# A nanobody against an actinomycete sigma-E factor

The nanobody covered a largely helical surface of an RNA polymerase sigma-70 factor of the sigma-E family, from Actinomycetes. Aliphatic side chains and tyrosines lined this surface, with charged residues and loops around them.

Target: MSDRPDEGYREYVDARLPALQRLAYLLCHDRHRADDLIQEALIKLYLRWDRARAASDLHAYARTTLVRTFLSERRTNWARRVVLVDRLPDEAATTDPDAASGVAVRAALATLPPRQRAVIVLRYYSDLSVEETGQTLGCAAGTVKSQTAKGLAALRRALPDVEPNGAATTRTRS

Starting nanobody: DVQLQESGGGLVQAGGSLRLSCAASGSISRFLVMGWWRQAPGKEREFVARIAIGGLKRLADSVKGRFTISIDSAENTLALQMNRLKPEDTAVYYCFANNGDEYWGQGTQVTVSS

In silico complex, binder last:
């Protein structure tokens, strides 16, 4: 083997790895699990490089590889291991962790079922349309919409910006 | 890395309004949470408002009904509209964002005279 990997593959990884790492970290709430996910996704991308480079959008192909790898692992003990291997996300020891910390938001995301978490992250962090999200996840637009609604409802419960029985404004007349 | 720059602070009479803006390097949609904190002289820094992923908003009880938080995608800015300002709103207002790492702006002074 030459001492240089495929130059196109290496150039892509050098340019885009930080973006893929951030996405992996949002899907997994601990760094070791995110690193494992990235390594597996990069191996898959390397083995599929001819298809990946021929795709109309290489980064979308890589992102799909990452997210589908994440979801396929949820059928194994890996998803359970991710939750059990790391301690619960440490809420910041700051004066107001809900207000100041992505830790609280990431912890809330971690409470979502894996598919709902992926949908929320793709829709709102990666800024994908319903259609693009469906293509990434291999599901219909209706499924994306329903998982979005369920995911947002679950986030509202985990990030108490409204009372459990509705908005705070509905309790008091202004 | 990410840089946050606040603007829109100043001196205003009680009952008046100000609009704070926070420009972020990169896309606003790449953050888990963005928001505003404030610190009055001699006091602890306190939460004002935030928008979390999915557009989930929260405002501190002391500013509900008077302040509005929003993202302007066209301007790539986070905004805080402050109406019916009171002298106790006098503080340095800080923009905050988190994308896995925490970022803080330099702060902008808001002074509300009675």
């Amino acid at each position: 083997m030459s001492d240089r990997p495929d130059e196109g593959y290496r150039e892509y990884v050098d340019a885009r790895l930080p973006a893929l790492q951030r996405l992996a970290y949002l899907l997994c709430h601990d760094r070791h699990r995110a690193d494992d996910l990235i390594q597996e996704a990069l191996i898959k991308l390397y083995l599929r490089w001819d298809r990946a480079r021929a795709a109309s959008d290489l980064h979308a192909y890589a992102r799909t590889t990452l997210v589908r790898t994440f979801l396929s692992e949820r059928r194994t003990n890996w998803a359970r291991r991710v939750v059990l291997v790391d301690r619960l996300p440490d809420e910041a020891a700051t004066t107001d962790p809900d207000a100041a910390s992505g830790v609280a938001v990431r912890a809330a995301l971690a409470t979502l079922p894996p598919r709902q978490r992926a949908v929320i992250v793709l829709r709102y962090y990666s800024d994908l349309s319903v259609e693009e999200t469906g293509q990434t996840l291999g599901c219909a637009a209706g499924t994306v919409k329903s998982q979005t609604a369920k995911g947002l409802a679950a986030l509202r419960r985990a990030l108490p910006d409204v009372e459990p029985n509705g908005a705070a404004t509905t309790r008091t007349r202004s | 890395d990410v840089q946050l720059q606040e603007s829109g602070g100043g001196l205003v009479q009680a009952g008046g309004s100000l609009r704070l803006s926070c420009a972020a390097s990169g896309s606003i949609s790449r953050f888990l949470v963005m928001g505003w904190w404030r610190q009055a002289p001699g006091k602890e820094r306190e939460f004002v408002a935030r928008i979390a992923i999915g557009g989930l908003k929260r405002l501190a009880d002391s500013v509900k009904g008077r302040f509005t938080i929003s993202i302007d995608s066209a301007e790539n800015t986070l905004a805080l509209q402050m109406n019916r300002l009171k002298p106790e709103d006098t503080a340095v207002y800080y923009c905050f964002a988190n994308n896995g790492d925490e970022y803080w702006g330099q702060g902008t002074q808001v002074t509300v005279s009675s």

All structures and effects here were computed, with each verdict resting on a predicted interface and none on an experiment. Each step mutated the incumbent, the best nanobody so far. Numbering is sequential along each chain, not by an antibody scheme.

## Arg50 to Glu, Ile53 to Leu

In CDR2, Arg50 formed a salt bridge with target Asp98, and Ile53 packed against target Ile120 and Tyr124. The pair was predicted to be deleterious and was dropped. No reliable binding mode emerged. Glutamate may have repelled the aspartate, although the leucine could also have contributed.

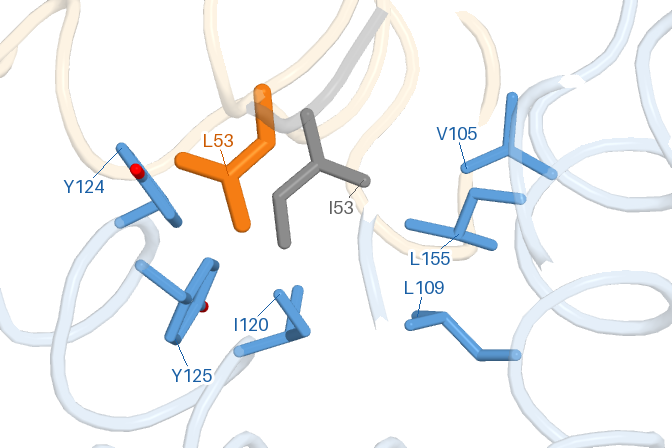
Ile53 to Leu overlaid on the incumbent's pose near target Ile120 and Tyr124, with the old side chain gray, the new one orange and target residues blue. Each close-up shows one of several predicted models, with close polar atoms joined by dashes; the text goes by what most predictions agree on, which may be fewer bonds.

## Arg50 to Gln, Lys57 to Thr, Arg58 to Trp

Besides Arg50's salt bridge, CDR2 offered a backbone hydrogen bond from Lys57 to target Asp161, while Arg58 grazed target Asp98, Pro160 and Asp161. Predicted to be deleterious, the set was discarded. Its pose was uncertain, perhaps because it removed positive charges facing acidic loops.

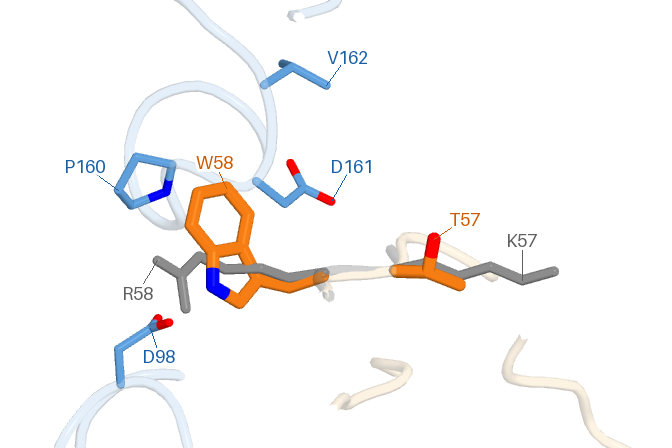
Lys57 to Thr and Arg58 to Trp overlaid on the incumbent's pose near target Asp98 and Asp161.

## Phe31 to Trp, Val33 to Glu, Phe96 to Trp

In CDR1, Phe31 had no steady contact and Val33 rested on target Val105. CDR3's Phe96 lay against target Ala100 and Ser101. The prediction was deleterious, so the incumbent stayed. The variant could not be placed confidently; a charge against valine, or tryptophan's bulk, might explain this.

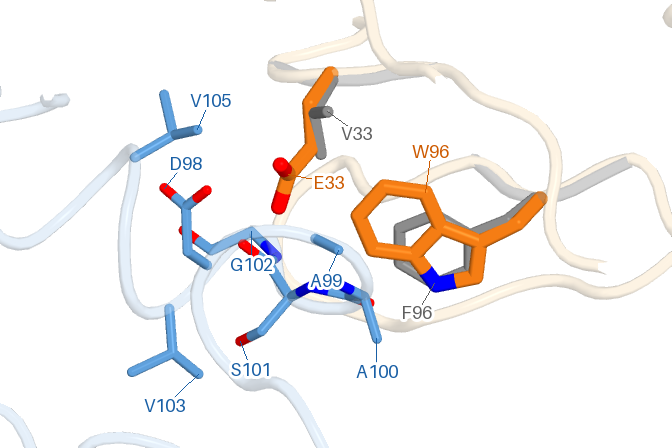
Val33 to Glu and Phe96 to Trp overlaid on the incumbent's pose near target Ala100 and Val105.

## Ser29 to Lys, Leu32 to Ile, Asn99 to Gln

CDR1's Ser29 brushed target Tyr124, Tyr125 and Asp127, and Leu32 packed on target Leu26, Val105 and Arg106. CDR3's Asn99 skimmed target Arg22 and Tyr125. Together the mutations were predicted to be beneficial and became the incumbent. Lys29 formed a salt bridge with Asp127, Ile32 added Tyr125, and Gln99 packed against Arg22 and Tyr125. Longer reach and altered branching plausibly filled gaps.

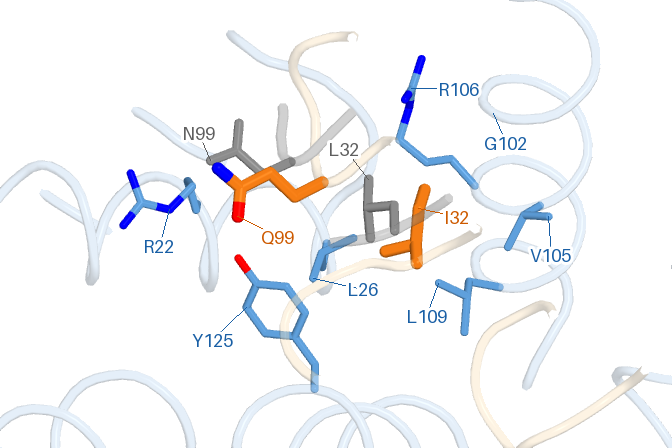
Leu32 to Ile and Asn99 to Gln near target Arg22, Leu26 and Tyr125.

## Met34 to Thr

Met34, in CDR1, made no steady target contact. Its replacement was predicted to be beneficial and was kept. Thr34 also stayed clear of the target, and the binder's Gln99 lost its packing on target Arg22, so the contacts did not explain the gain.

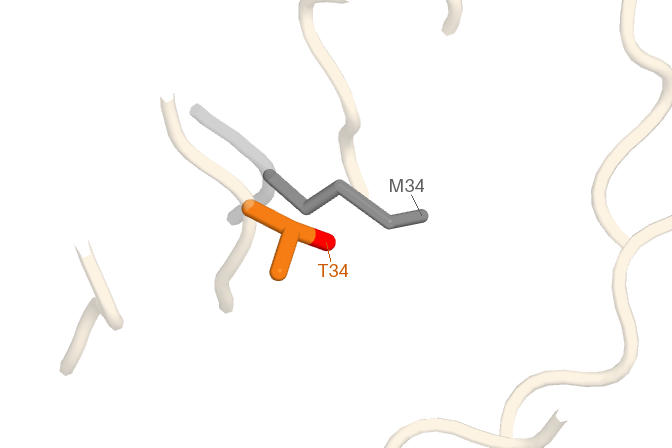
Met34 to Thr, with no target residue close enough to draw.

## Arg30 to Lys, Gly54 to Tyr

CDR1's Arg30 lightly touched target Tyr125, as CDR2's Gly54 did target Tyr124 and Leu152. A strongly deleterious prediction ruled out the pair. No convincing complex formed, possibly because a ring could not fit where glycine had been.

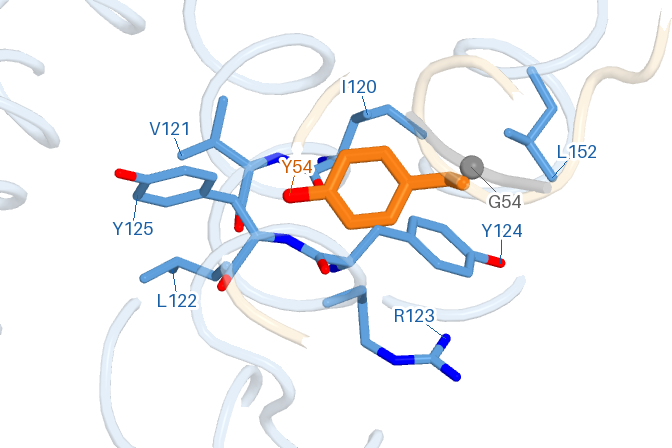
Gly54 to Tyr overlaid on the incumbent's pose near target Tyr124 and Leu152.

## Lys29 to Ser, Ile32 to Leu

Lys29 was paired with target Asp127, and Ile32 lay on target Leu26 and Val105. Reverting both was predicted to be deleterious and was not adopted. Leu32 picked up target Arg106, but the salt bridge vanished, the pose shifted and the binder's Ile53 left target Leu109. At least one of the replaced residues apparently helped seat the nanobody.

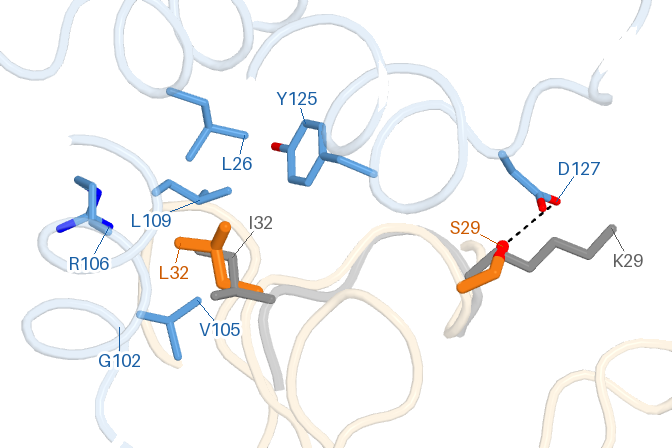
Lys29 to Ser and Ile32 to Leu near target Leu26, Val105 and Asp127.

## Tyr103 to Val

CDR3's Tyr103 had no lasting target contact. The mutation was predicted to be neutral, leaving the incumbent in place. The pose moved and the binder's Phe96 gained packing on target Ala100, but Val103 found no steady partner, suggesting a peripheral position.

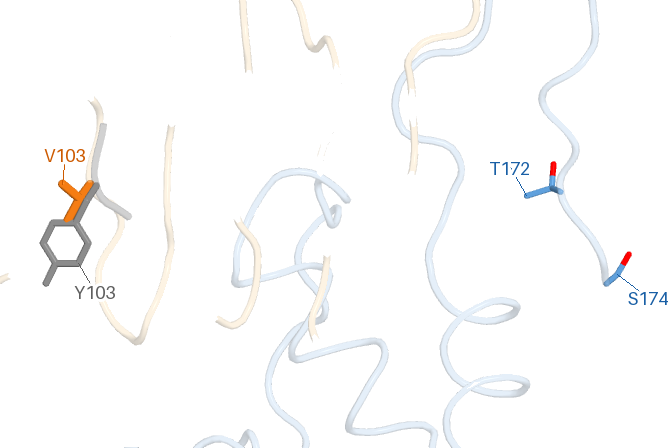
Tyr103 to Val near target Thr172 and Ser174.

## Phe31 to Val, Arg50 to Asn, Ile53 to Pro

Phe31 now grazed target Tyr125, and Arg50 target Leu159. Ile53 nestled among target Leu109, Ile120, Tyr124 and Tyr125. The trio was rejected, with a large deleterious effect predicted. No dependable pose remained. Proline may have distorted CDR2 and vacated that hydrophobic patch, though it was not tested alone.

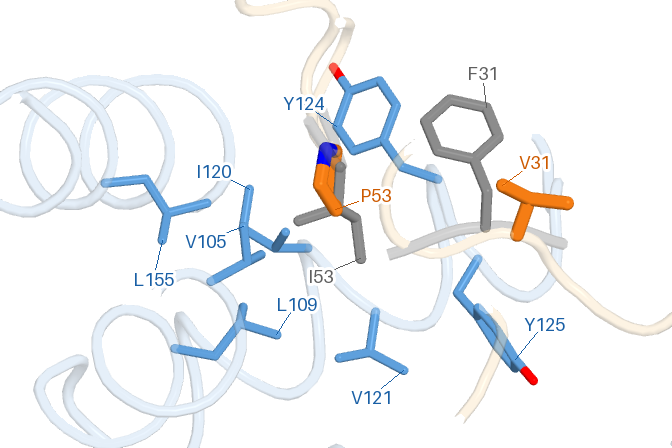
Phe31 to Val and Ile53 to Pro overlaid on the incumbent's pose near target Leu109, Ile120 and Tyr125.

## Gly54 to Leu

Gly54 sat in slight contact with target Tyr124 and Leu152. Leucine here was predicted to be strongly deleterious and was set aside. As with tyrosine, the pose was unresolved, suggesting too little room or a backbone shape that needed glycine.

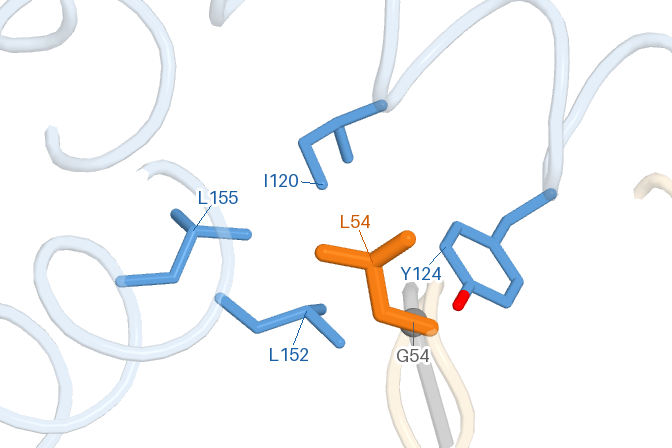
Gly54 to Leu overlaid on the incumbent's pose near target Tyr124 and Leu152.

## Gly55 to Asn, Glu102 to Leu

CDR2's Gly55 lacked steady contacts, and CDR3's Glu102 just reached target Ser101. This pair was predicted to be beneficial and was carried forward. Asn55 packed on target Tyr124, and Leu102 on target Ala100. In a shifted pose, the binder's Phe96 also met Ala100 and its Asn98 hydrogen-bonded to the backbone of Ala100 and Ser101, although its Val33 left Ser101. Leucine probably suited this alanine-rich stretch better than a charge.

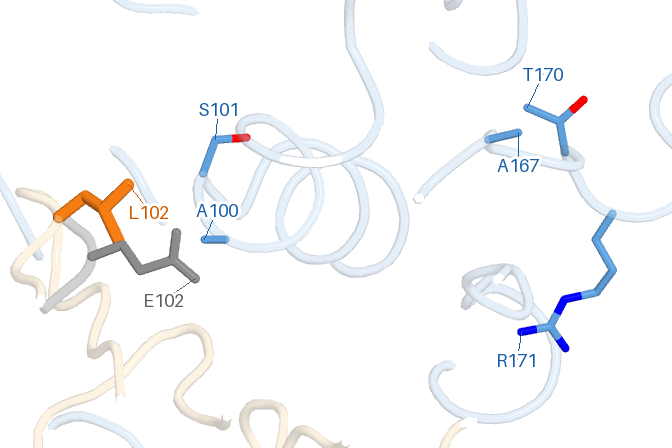
Glu102 to Leu near target Ala100 and Ser101.

## Asn55 to Trp, Arg58 to Asn

Asn55 leaned on target Tyr124, and Arg58 now formed a salt bridge with target Asp161. The predicted effect was strongly deleterious, and neither mutation was kept. The docking became uncertain, which could reflect crowding by tryptophan or the lost charge pair.

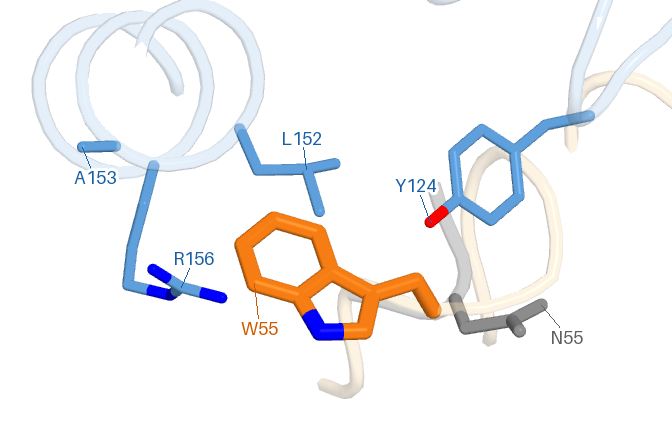
Asn55 to Trp overlaid on the incumbent's pose near target Tyr124 and Leu152.

## Leu56 to Glu, Phe96 to Leu

CDR2's Leu56 packed against target Leu155, Arg156 and Leu159, and Phe96 against target Ala100. The incumbent survived, as the pair was predicted to be markedly deleterious. No trustworthy pose was found. Burying a carboxylate among leucines was a likely cost.

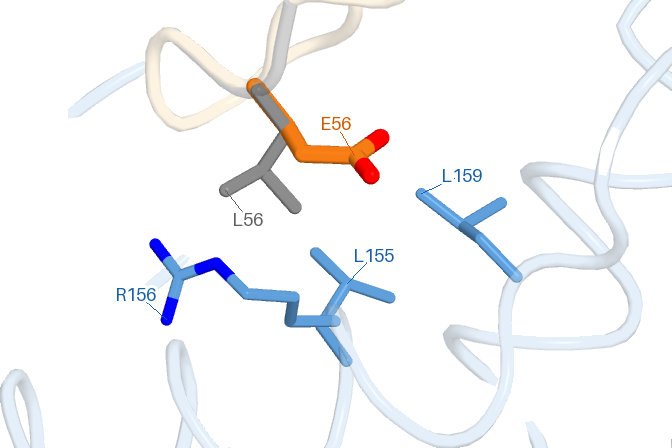
Leu56 to Glu overlaid on the incumbent's pose near target Leu155, Arg156 and Leu159.

## Lys29 to Leu, Ile32 to Tyr, Arg58 to Lys

Lys29 and Arg58 held salt bridges to target Asp127 and Asp161 respectively, while Ile32 covered target Leu26 and Val105. These mutations were predicted to be strongly deleterious and were abandoned. Tyr32 hydrogen-bonded to target Arg106 but left Val105, the salt bridges disappeared, and the shifted pose parted the binder's Asn55 from target Tyr124. The new bond seemingly could not offset those losses.

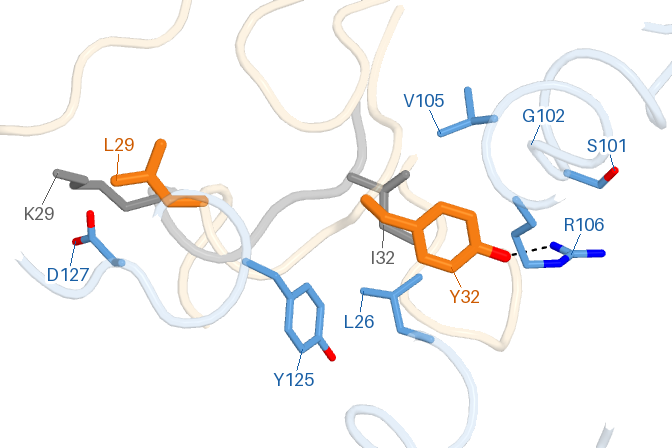
Lys29 to Leu and Ile32 to Tyr near target Val105, Arg106 and Asp127.

## Lys29 to Tyr, Arg30 to Tyr, Asn98 to Ser

Lys29 bridged to target Asp127, Arg30 packed on target Tyr125, and CDR3's Asn98 bonded to the backbone of target Ala100 and Ser101. The prediction was heavily deleterious, so nothing was retained. All the replacements made only glancing contact, and the pose shift cost the binder contacts at Asn55, Gln99 and Leu102. Serine may have been too short to reach the backbone, or the tyrosines too bulky.

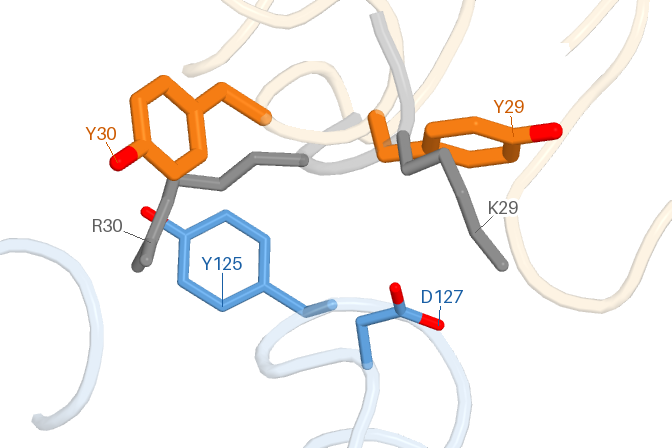
Lys29 to Tyr and Arg30 to Tyr near target Tyr125 and Asp127.

## Arg30 to Gly, Phe96 to Leu, Gln99 to Leu

Arg30 rested on target Tyr125, Gln99 made a backbone hydrogen bond to the same tyrosine, and Phe96 touched target Ala100. Predicted to be beneficial, the set became the incumbent. Leu96 and Leu99 preserved their predecessors' contacts, and the binder's framework Trp37 gained Ala100. However, Gly30 only skimmed the target, Lys29 lost its salt bridge and Asn55 its packing, so the contacts explained the gain poorly. Leu96's acceptance here pointed to Glu56 as the earlier liability.

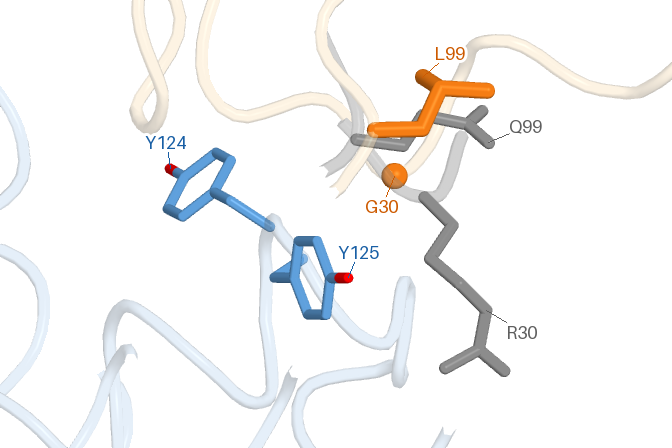
Arg30 to Gly and Gln99 to Leu near target Tyr124 and Tyr125.

## What the predictions favored

That incumbent was the best design overall, with a confidently modelled interface and a large predicted improvement over the start.

Final nanobody: DVQLQESGGGLVQAGGSLRLSCAASGSIKGFIVTGWWRQAPGKEREFVARIAIGNLKRLADSVKGRFTISIDSAENTLALQMNRLKPEDTAVYYCLANLGDLYWGQGTQVTVSS

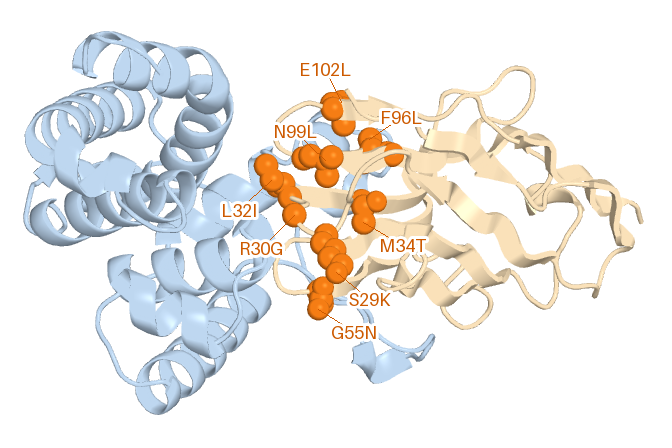
The final complex, with the target pale blue, the binder pale orange and side chains that differ from the start as orange spheres.

The predictions favored aliphatic binder side chains on the helices: Ile32 and Val33 around target Val105, Ile53 on target Leu109, Ile120 and Tyr124, and Leu56 on target Leu155 and Arg156. The binder's Trp37, Leu96, Leu102 and Trp104 enclosed target Ala100.

Polar contacts completed the interface. The binder's Asn98 bonded to the backbone of target Ala100 and Ser101, its Leu99 made a backbone hydrogen bond to target Tyr125, and its Asp101 paired with target Arg22. Lysine was the favored residue at binder position 29, beside target Asp127, although that salt bridge proved dispensable.

The clearest thing to avoid was a bulky replacement for the binder's Gly54. On weaker evidence from combined mutations, the predictions also disfavored acidic residues at binder positions 33 and 56, proline at 53, large aromatics at 29, 30, 32 and 55, and replacing Arg50, Arg58 or Asn98.